Q: How does an antibody grip a surface that mixes long, positively charged arginines and lysines with nonpolar side chains? The target is an excisionase-family DNA binding domain-containing protein from Selenomonas.

Target sequence: MLYEQKILLTVKEFAKVSGLGETCIRNLVRVDGFPVLKNGRKYMIHRQAADKWLEEQAKGTGGHRAAV

Starting antibody Fv: VH: QVQLVQSGAEVKKPGASVKVSCKASGYTFTSYGINWVRQAPGQGLEWMGWINPGSGDTDYAQKVQGRVTMTADTSTSTAYMDLRSLRSDDTAVYYCARIDHPFSEDGRQVWGQGTTVTVSS VL: DIVMTQTPLSLSVTPGQPASISCKSSQSLVDSDGFITLEWYLQKPGQPPQLLIYEGSFRASGVPDRFSGSGSGTDFTLKISRVEAEDVGIYYCMQGLEPTSTFGQGTKVEIK

Computed backbone of the complex, before any changes:
Amino acid sequence: MLYEQKILLTVKEFAKVSGLGETCIRNLVRVDGFPVLKNGRKYMIHRQAADKWLEEQAKGTGGHRAAV
Amino acid sequence: QVQLVQSGAEVKKPGASVKVSCKASGYTFTSYGINWVRQAPGQGLEWMGWINPGSGDTDYAQKVQGRVTMTADTSTSTAYMDLRSLRSDDTAVYYCARIDHPFSEDGRQVWGQGTTVTVSS
Amino acid sequence: DIVMTQTPLSLSVTPGQPASISCKSSQSLVDSDGFITLEWYLQKPGQPPQLLIYEGSFRASGVPDRFSGSGSGTDFTLKISRVEAEDVGIYYCMQGLEPTSTFGQGTKVEIK
């Protein structure tokens, strides 16, 4: 789990630390407001911001739904 | 408003160099890659390479590898494409383009207006 | 470099009729995270290219729903369900599988 301390994660890495499936995360990166950057054409998820974004969605205060 | 504004048209002789600028505004310059794409008269699009303005990392198309250098000046929010040892088949319109950030679900890209480079003897 | 092959290279369409453009890649365009790295562009006369479809099948903002993309692996299709006058131009597929990108040759679409 070396990538738990990384600031930016791939979809595959974020799946391992978040407990979400890769398909779900591939859909999340297309949701407006989900904290991703591109490195070239690769989606890179900002771990700390994504954790906060998911916390806000779980409270029911966000305007978005995670795709399954 | 996000914009990419390119330098003006150039006329060059074979063997010379050209440096095309791409001035970015309306967004955080270091957060998005800049691609360079050219189009010869009556021909299709040709990807030349890209740069990460934040890190300075680049990748170039095989066909121009060794003749092209892409740089970025973060203090002026300007990307540059320097093409050396010009040949007549480098005559083209050169575009810079920004890859959209996924936040905007619209998949929008921003393209510069193009810079015509003519190489003739 | 990944070779992108478009067919046909030219297409003449009666207004209101469907059009279909094929793009084949020399290798799979599925990246290590499972994304399809295939885009479709339209270049209208005298304009820079504009993005129509990203990740194989997702329409860019403002693109009418008569445009659809499909396919996976190495075989991709752009469909226009009813061609309109403003759809005239050159259509390109592009692969974005790092570290480089490649455009197809282009397909010119005209109204007859």

A: Binding strips water from charged groups, so a binder has to repay that cost through polar partners and close fit. The structures and binding effects here are all computed, and only experiments could confirm them. Numbering runs sequentially along each chain, with heavy and light marking the binder's residues. Each trial is compared with the reference, the best design so far.

Q: Does light E55Y gain or lose affinity relative to the start?

A: It loses predicted affinity. Light E55 forms a salt bridge with target R30, and both hydrogen-bonds to and rests against target Y43. The variant has no reliable pose, but losing the charge pair is a plausible cause.

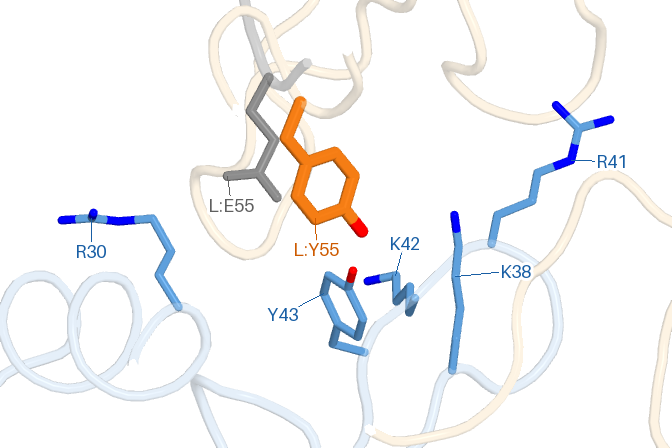
Light E55Y is shown with the old side chain gray, the new one orange, and target R30, K38, R41, K42 and Y43 blue. These views use one predicted model apiece and draw its polar contacts as dashes; the text counts only contacts that most of the models share.

Q: Is light F58Q an upgrade?

A: No, it's a predicted sideways move, so the reference stays. Both side chains lie against target R30, suggesting that this contact doesn't require a ring.

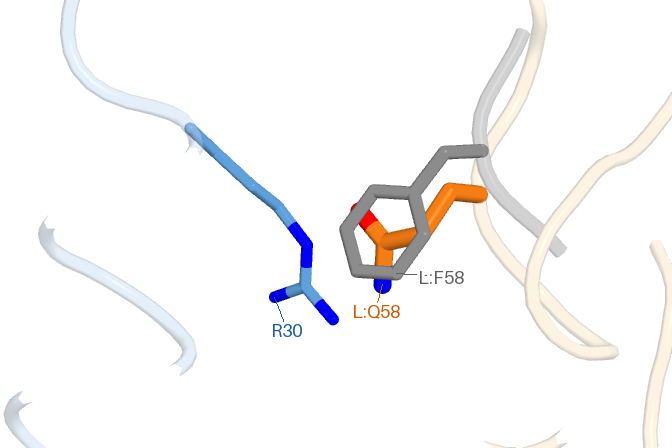
Light F58Q is shown with target R30.

Q: How would light D33N change the interaction?

A: It is expected to weaken it. Light D33 touches target V11, makes backbone-mediated hydrogen bonds with K12 and R26, and pairs with the charge of K42. Asparagine is similarly shaped but neutral, which points to the charge, though its pose is uncertain.

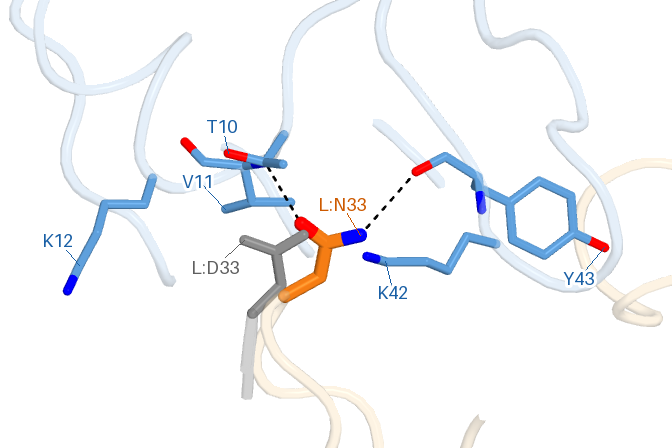
Light D33N is shown with target T10, V11, K12, K42 and Y43.

Q: Does heavy I99E gain or lose affinity?

A: It gains predicted affinity and becomes the reference. Isoleucine grazes target K38 and G40; glutamate grazes G40 and R41, while light T100 gains a backbone hydrogen bond to target R41. An acid may suit these basic surroundings even without a salt bridge.

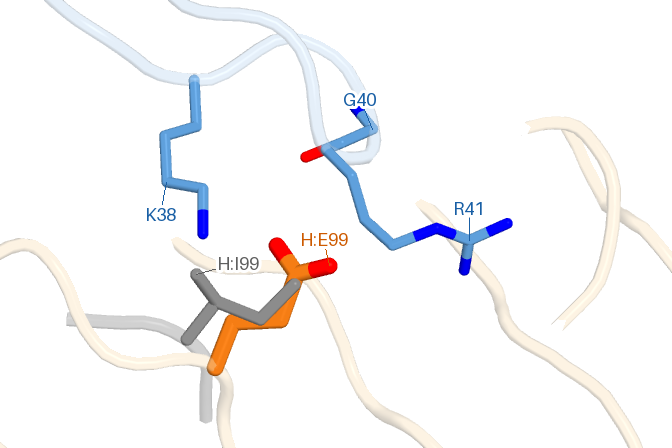
Heavy I99E is shown with target K38, G40 and R41.

Q: Is light G34Q an upgrade over that reference?

A: No, it's a predicted downgrade. Glutamine settles against target R26, which glycine only brushes, and light E55 gains packing against target Y43. Those contacts don't explain the loss; perhaps the loop needs glycine's backbone freedom.

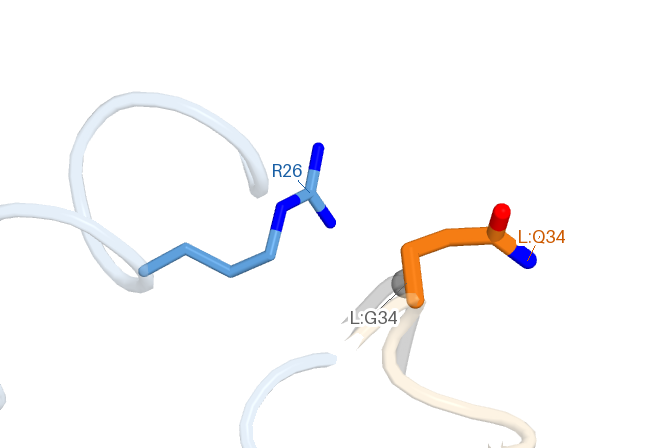
Light G34Q is shown with target R26.

Q: What would light S101Q do to binding?

A: Little change is predicted, and serine stays. Glutamine meets target R41 more fully, but light P99 and T100 lose their backbone hydrogen bonds to it. The effects may cancel.

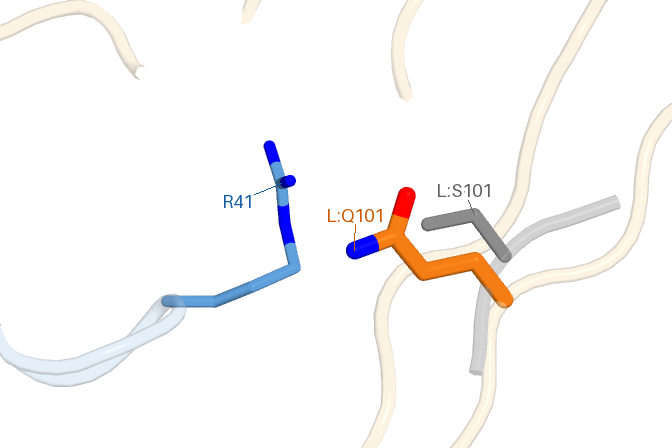
Light S101Q is shown with target R41.

Q: Does light P99G raise or lower affinity?

A: Neither, by prediction, so proline stays. Its backbone hydrogen bond to target R41 gives way to a glancing contact, and that arginine also loses light E98's packing and light T100's hydrogen bond. These particular contacts seem dispensable.

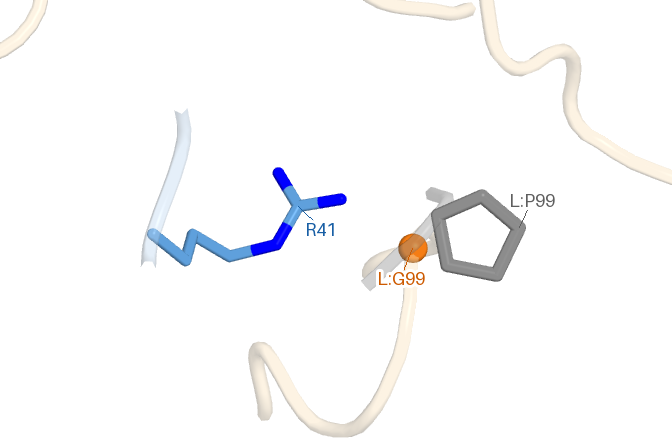
Light P99G is shown with target R41.

Q: Is heavy D100M an upgrade?

A: Yes, a large predicted upgrade, and it joins heavy I99E in the reference. Aspartate's salt bridge with target K38 disappears, and methionine hardly reaches that lysine. However, heavy P102 now rests on target R30, while heavy F103 packs against target K38 and forms a backbone-to-backbone hydrogen bond with target G33. The swap probably lets CDR-H3 seat better as a whole.

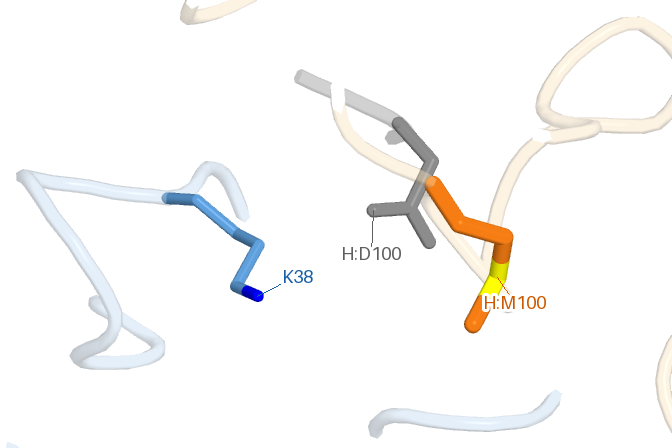
Heavy D100M is shown with target K38.

Q: How would light G96D change the interaction?

A: It is predicted to weaken it greatly. Glycine's backbone hydrogen bond to target R41 is replaced by packing and a salt bridge. Meanwhile, heavy P102 loses its packing on target R30, heavy F103 loses its bond to target G33, and heavy E105 leaves the like-charged target D32. The added side chain may displace CDR-H3, outweighing the better charge pairing.

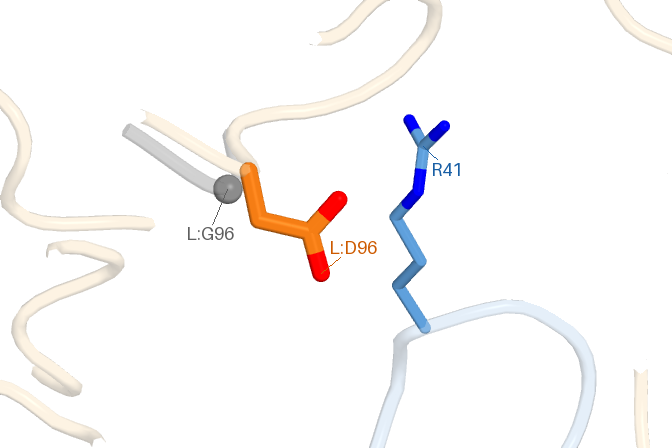
Light G96D is shown with target R41.

Q: Does light F35L gain or lose affinity?

A: It loses a great deal of predicted affinity. Phenylalanine nestles among target V11, R26, V29 and Y43, whereas leucine keeps only R26 and Y43. Being nonpolar is apparently insufficient without the ring's reach to the valines.

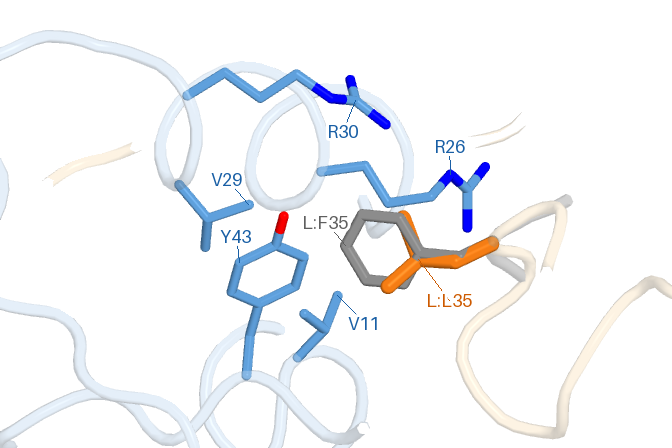
Light F35L is shown with target V11, R26, V29, R30 and Y43.

Q: Is light T37M an upgrade?

A: Yes, it's a predicted upgrade and is carried into the reference. Threonine has no consistent target contact, and methionine only skims target R41. That hardly explains the gain, though the longer side chain might fill space beside the interface.

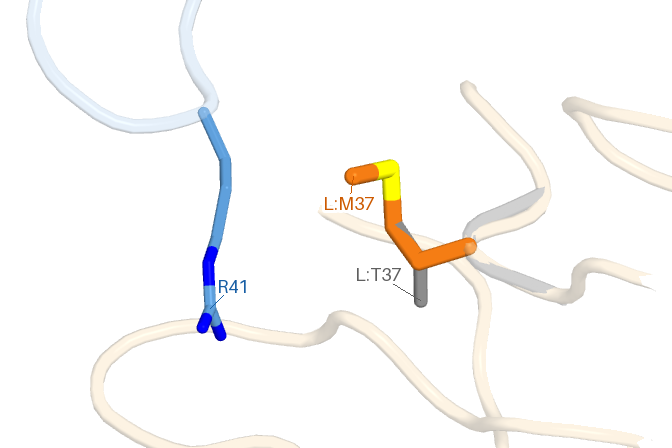
Light T37M is shown with target R41.

Q: How would heavy N52S affect binding?

A: It isn't expected to change it, so asparagine stays. Serine gives up a faint contact with target N39 that probably contributes little.

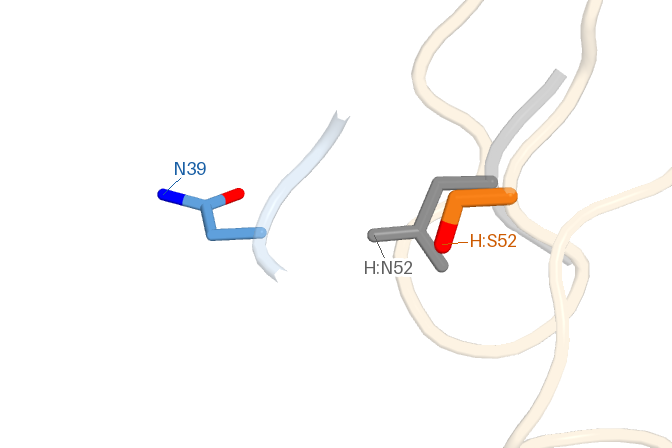
Heavy N52S is shown with target N39.

Q: Does affinity rise or fall with light D33Y?

A: Predicted affinity falls sharply, and no dependable pose emerges. Tyrosine cannot replace aspartate's salt bridge with target K42, and its bulk may also disrupt the fit against target V11 and K12.

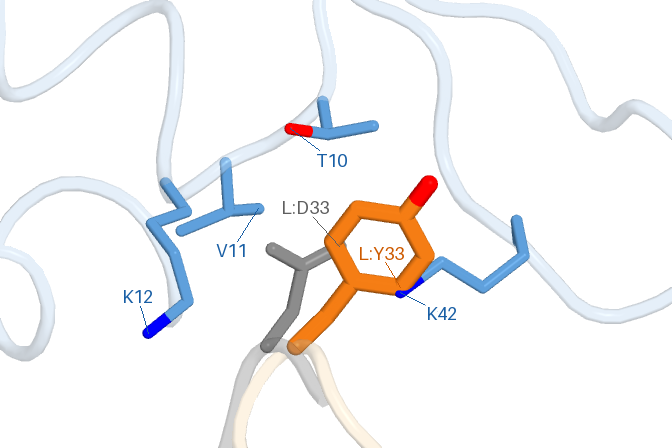
Light D33Y is overlaid on the earlier design's pose, with target T10, V11, K12 and K42.

Q: Is heavy P102D an upgrade?

A: No, it's a large predicted downgrade. Proline lies against target R30 and Y43. Aspartate keeps the R30 contact but trades Y43 packing for a hydrogen bond. Light E55 also stops packing against target Y43, and light L97 loses its backbone hydrogen bond to target R41. Proline's rigid, nonpolar ring probably fits better here.

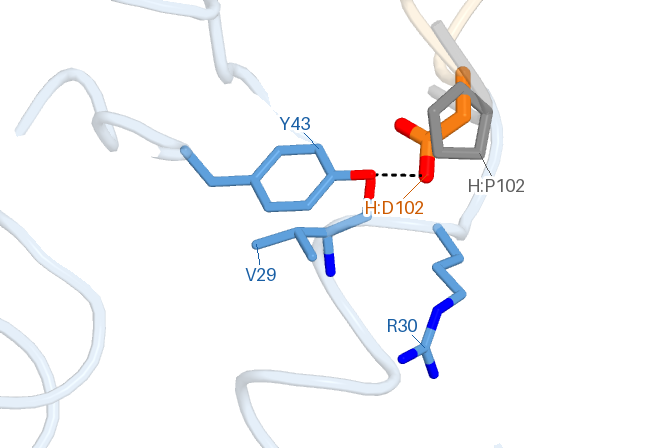
Heavy P102D is shown with target V29, R30 and Y43.

Q: How would light F35V change the interaction?

A: It is expected to weaken it severely. The variant can't be placed with confidence, but valine is smaller than leucine and presumably also fails to span target V11, R26, V29 and Y43.

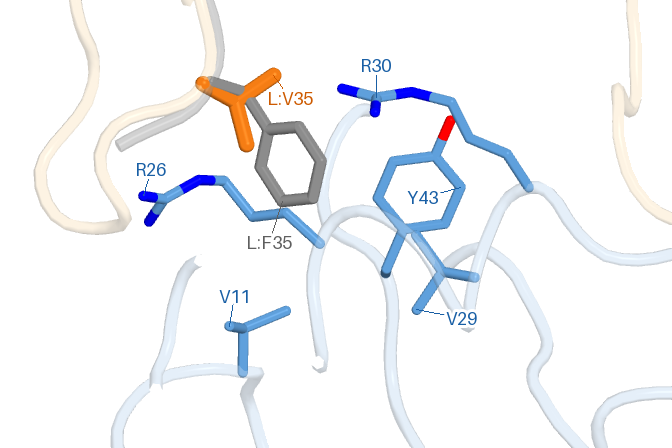
Light F35V is overlaid on the earlier design's pose, with target V11, R26, V29, R30 and Y43.

Q: Does light T100E gain or lose affinity?

A: Neither is predicted, so threonine stays. Its backbone hydrogen bond to target R41 becomes a marginal contact. Light L97 also loses its bond to that arginine, while light E98 exchanges its contacts there for a bond from its own backbone. A nearby acid apparently guarantees nothing.

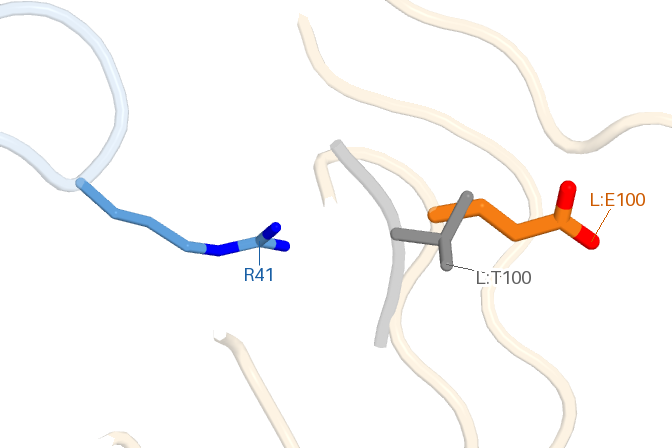
Light T100E is shown with target R41.

Q: Which design comes out best overall?

A: The one carrying heavy I99E + heavy D100M + light T37M. It is predicted to bind far better than the start, with a confidently modelled interface.

Its sequence: VH: QVQLVQSGAEVKKPGASVKVSCKASGYTFTSYGINWVRQAPGQGLEWMGWINPGSGDTDYAQKVQGRVTMTADTSTSTAYMDLRSLRSDDTAVYYCAREMHPFSEDGRQVWGQGTTVTVSS VL: DIVMTQTPLSLSVTPGQPASISCKSSQSLVDSDGFIMLEWYLQKPGQPPQLLIYEGSFRASGVPDRFSGSGSGTDFTLKISRVEAEDVGIYYCMQGLEPTSTFGQGTKVEIK

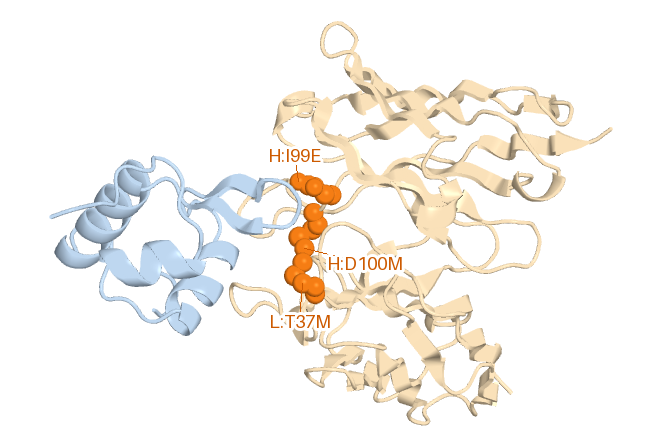
The final complex is shown with the target pale blue, the binder pale orange, and side chains that differ from the start as orange spheres.

Q: What does this target want from a binder?

A: The predictions favor well-placed acids around a nonpolar patch: light D33 against target K42, light E55 against target R30, and the light F35 ring spanning target V11, R26, V29 and Y43.

In CDR-H3, they favor glutamate at heavy 99, methionine at heavy 100, and proline at heavy 102 against target R30 and Y43. Heavy F103 covers target V36, L37, K38 and Y43, though no trial tests it directly. Target R41 is held largely by the CDR-L3 backbone, with methionine preferred nearby at light 37. Light 58, 99, 100 and 101 and heavy 52 tolerate the swaps tried.

The predictions argue against removing the acids at light 33 and 55, shrinking light F35, putting aspartate at heavy 102, or enlarging the glycines at light 34 and 96. They also argue against chasing every salt bridge: even on this basic surface, a charge pair appears to help only when the surrounding loops still fit.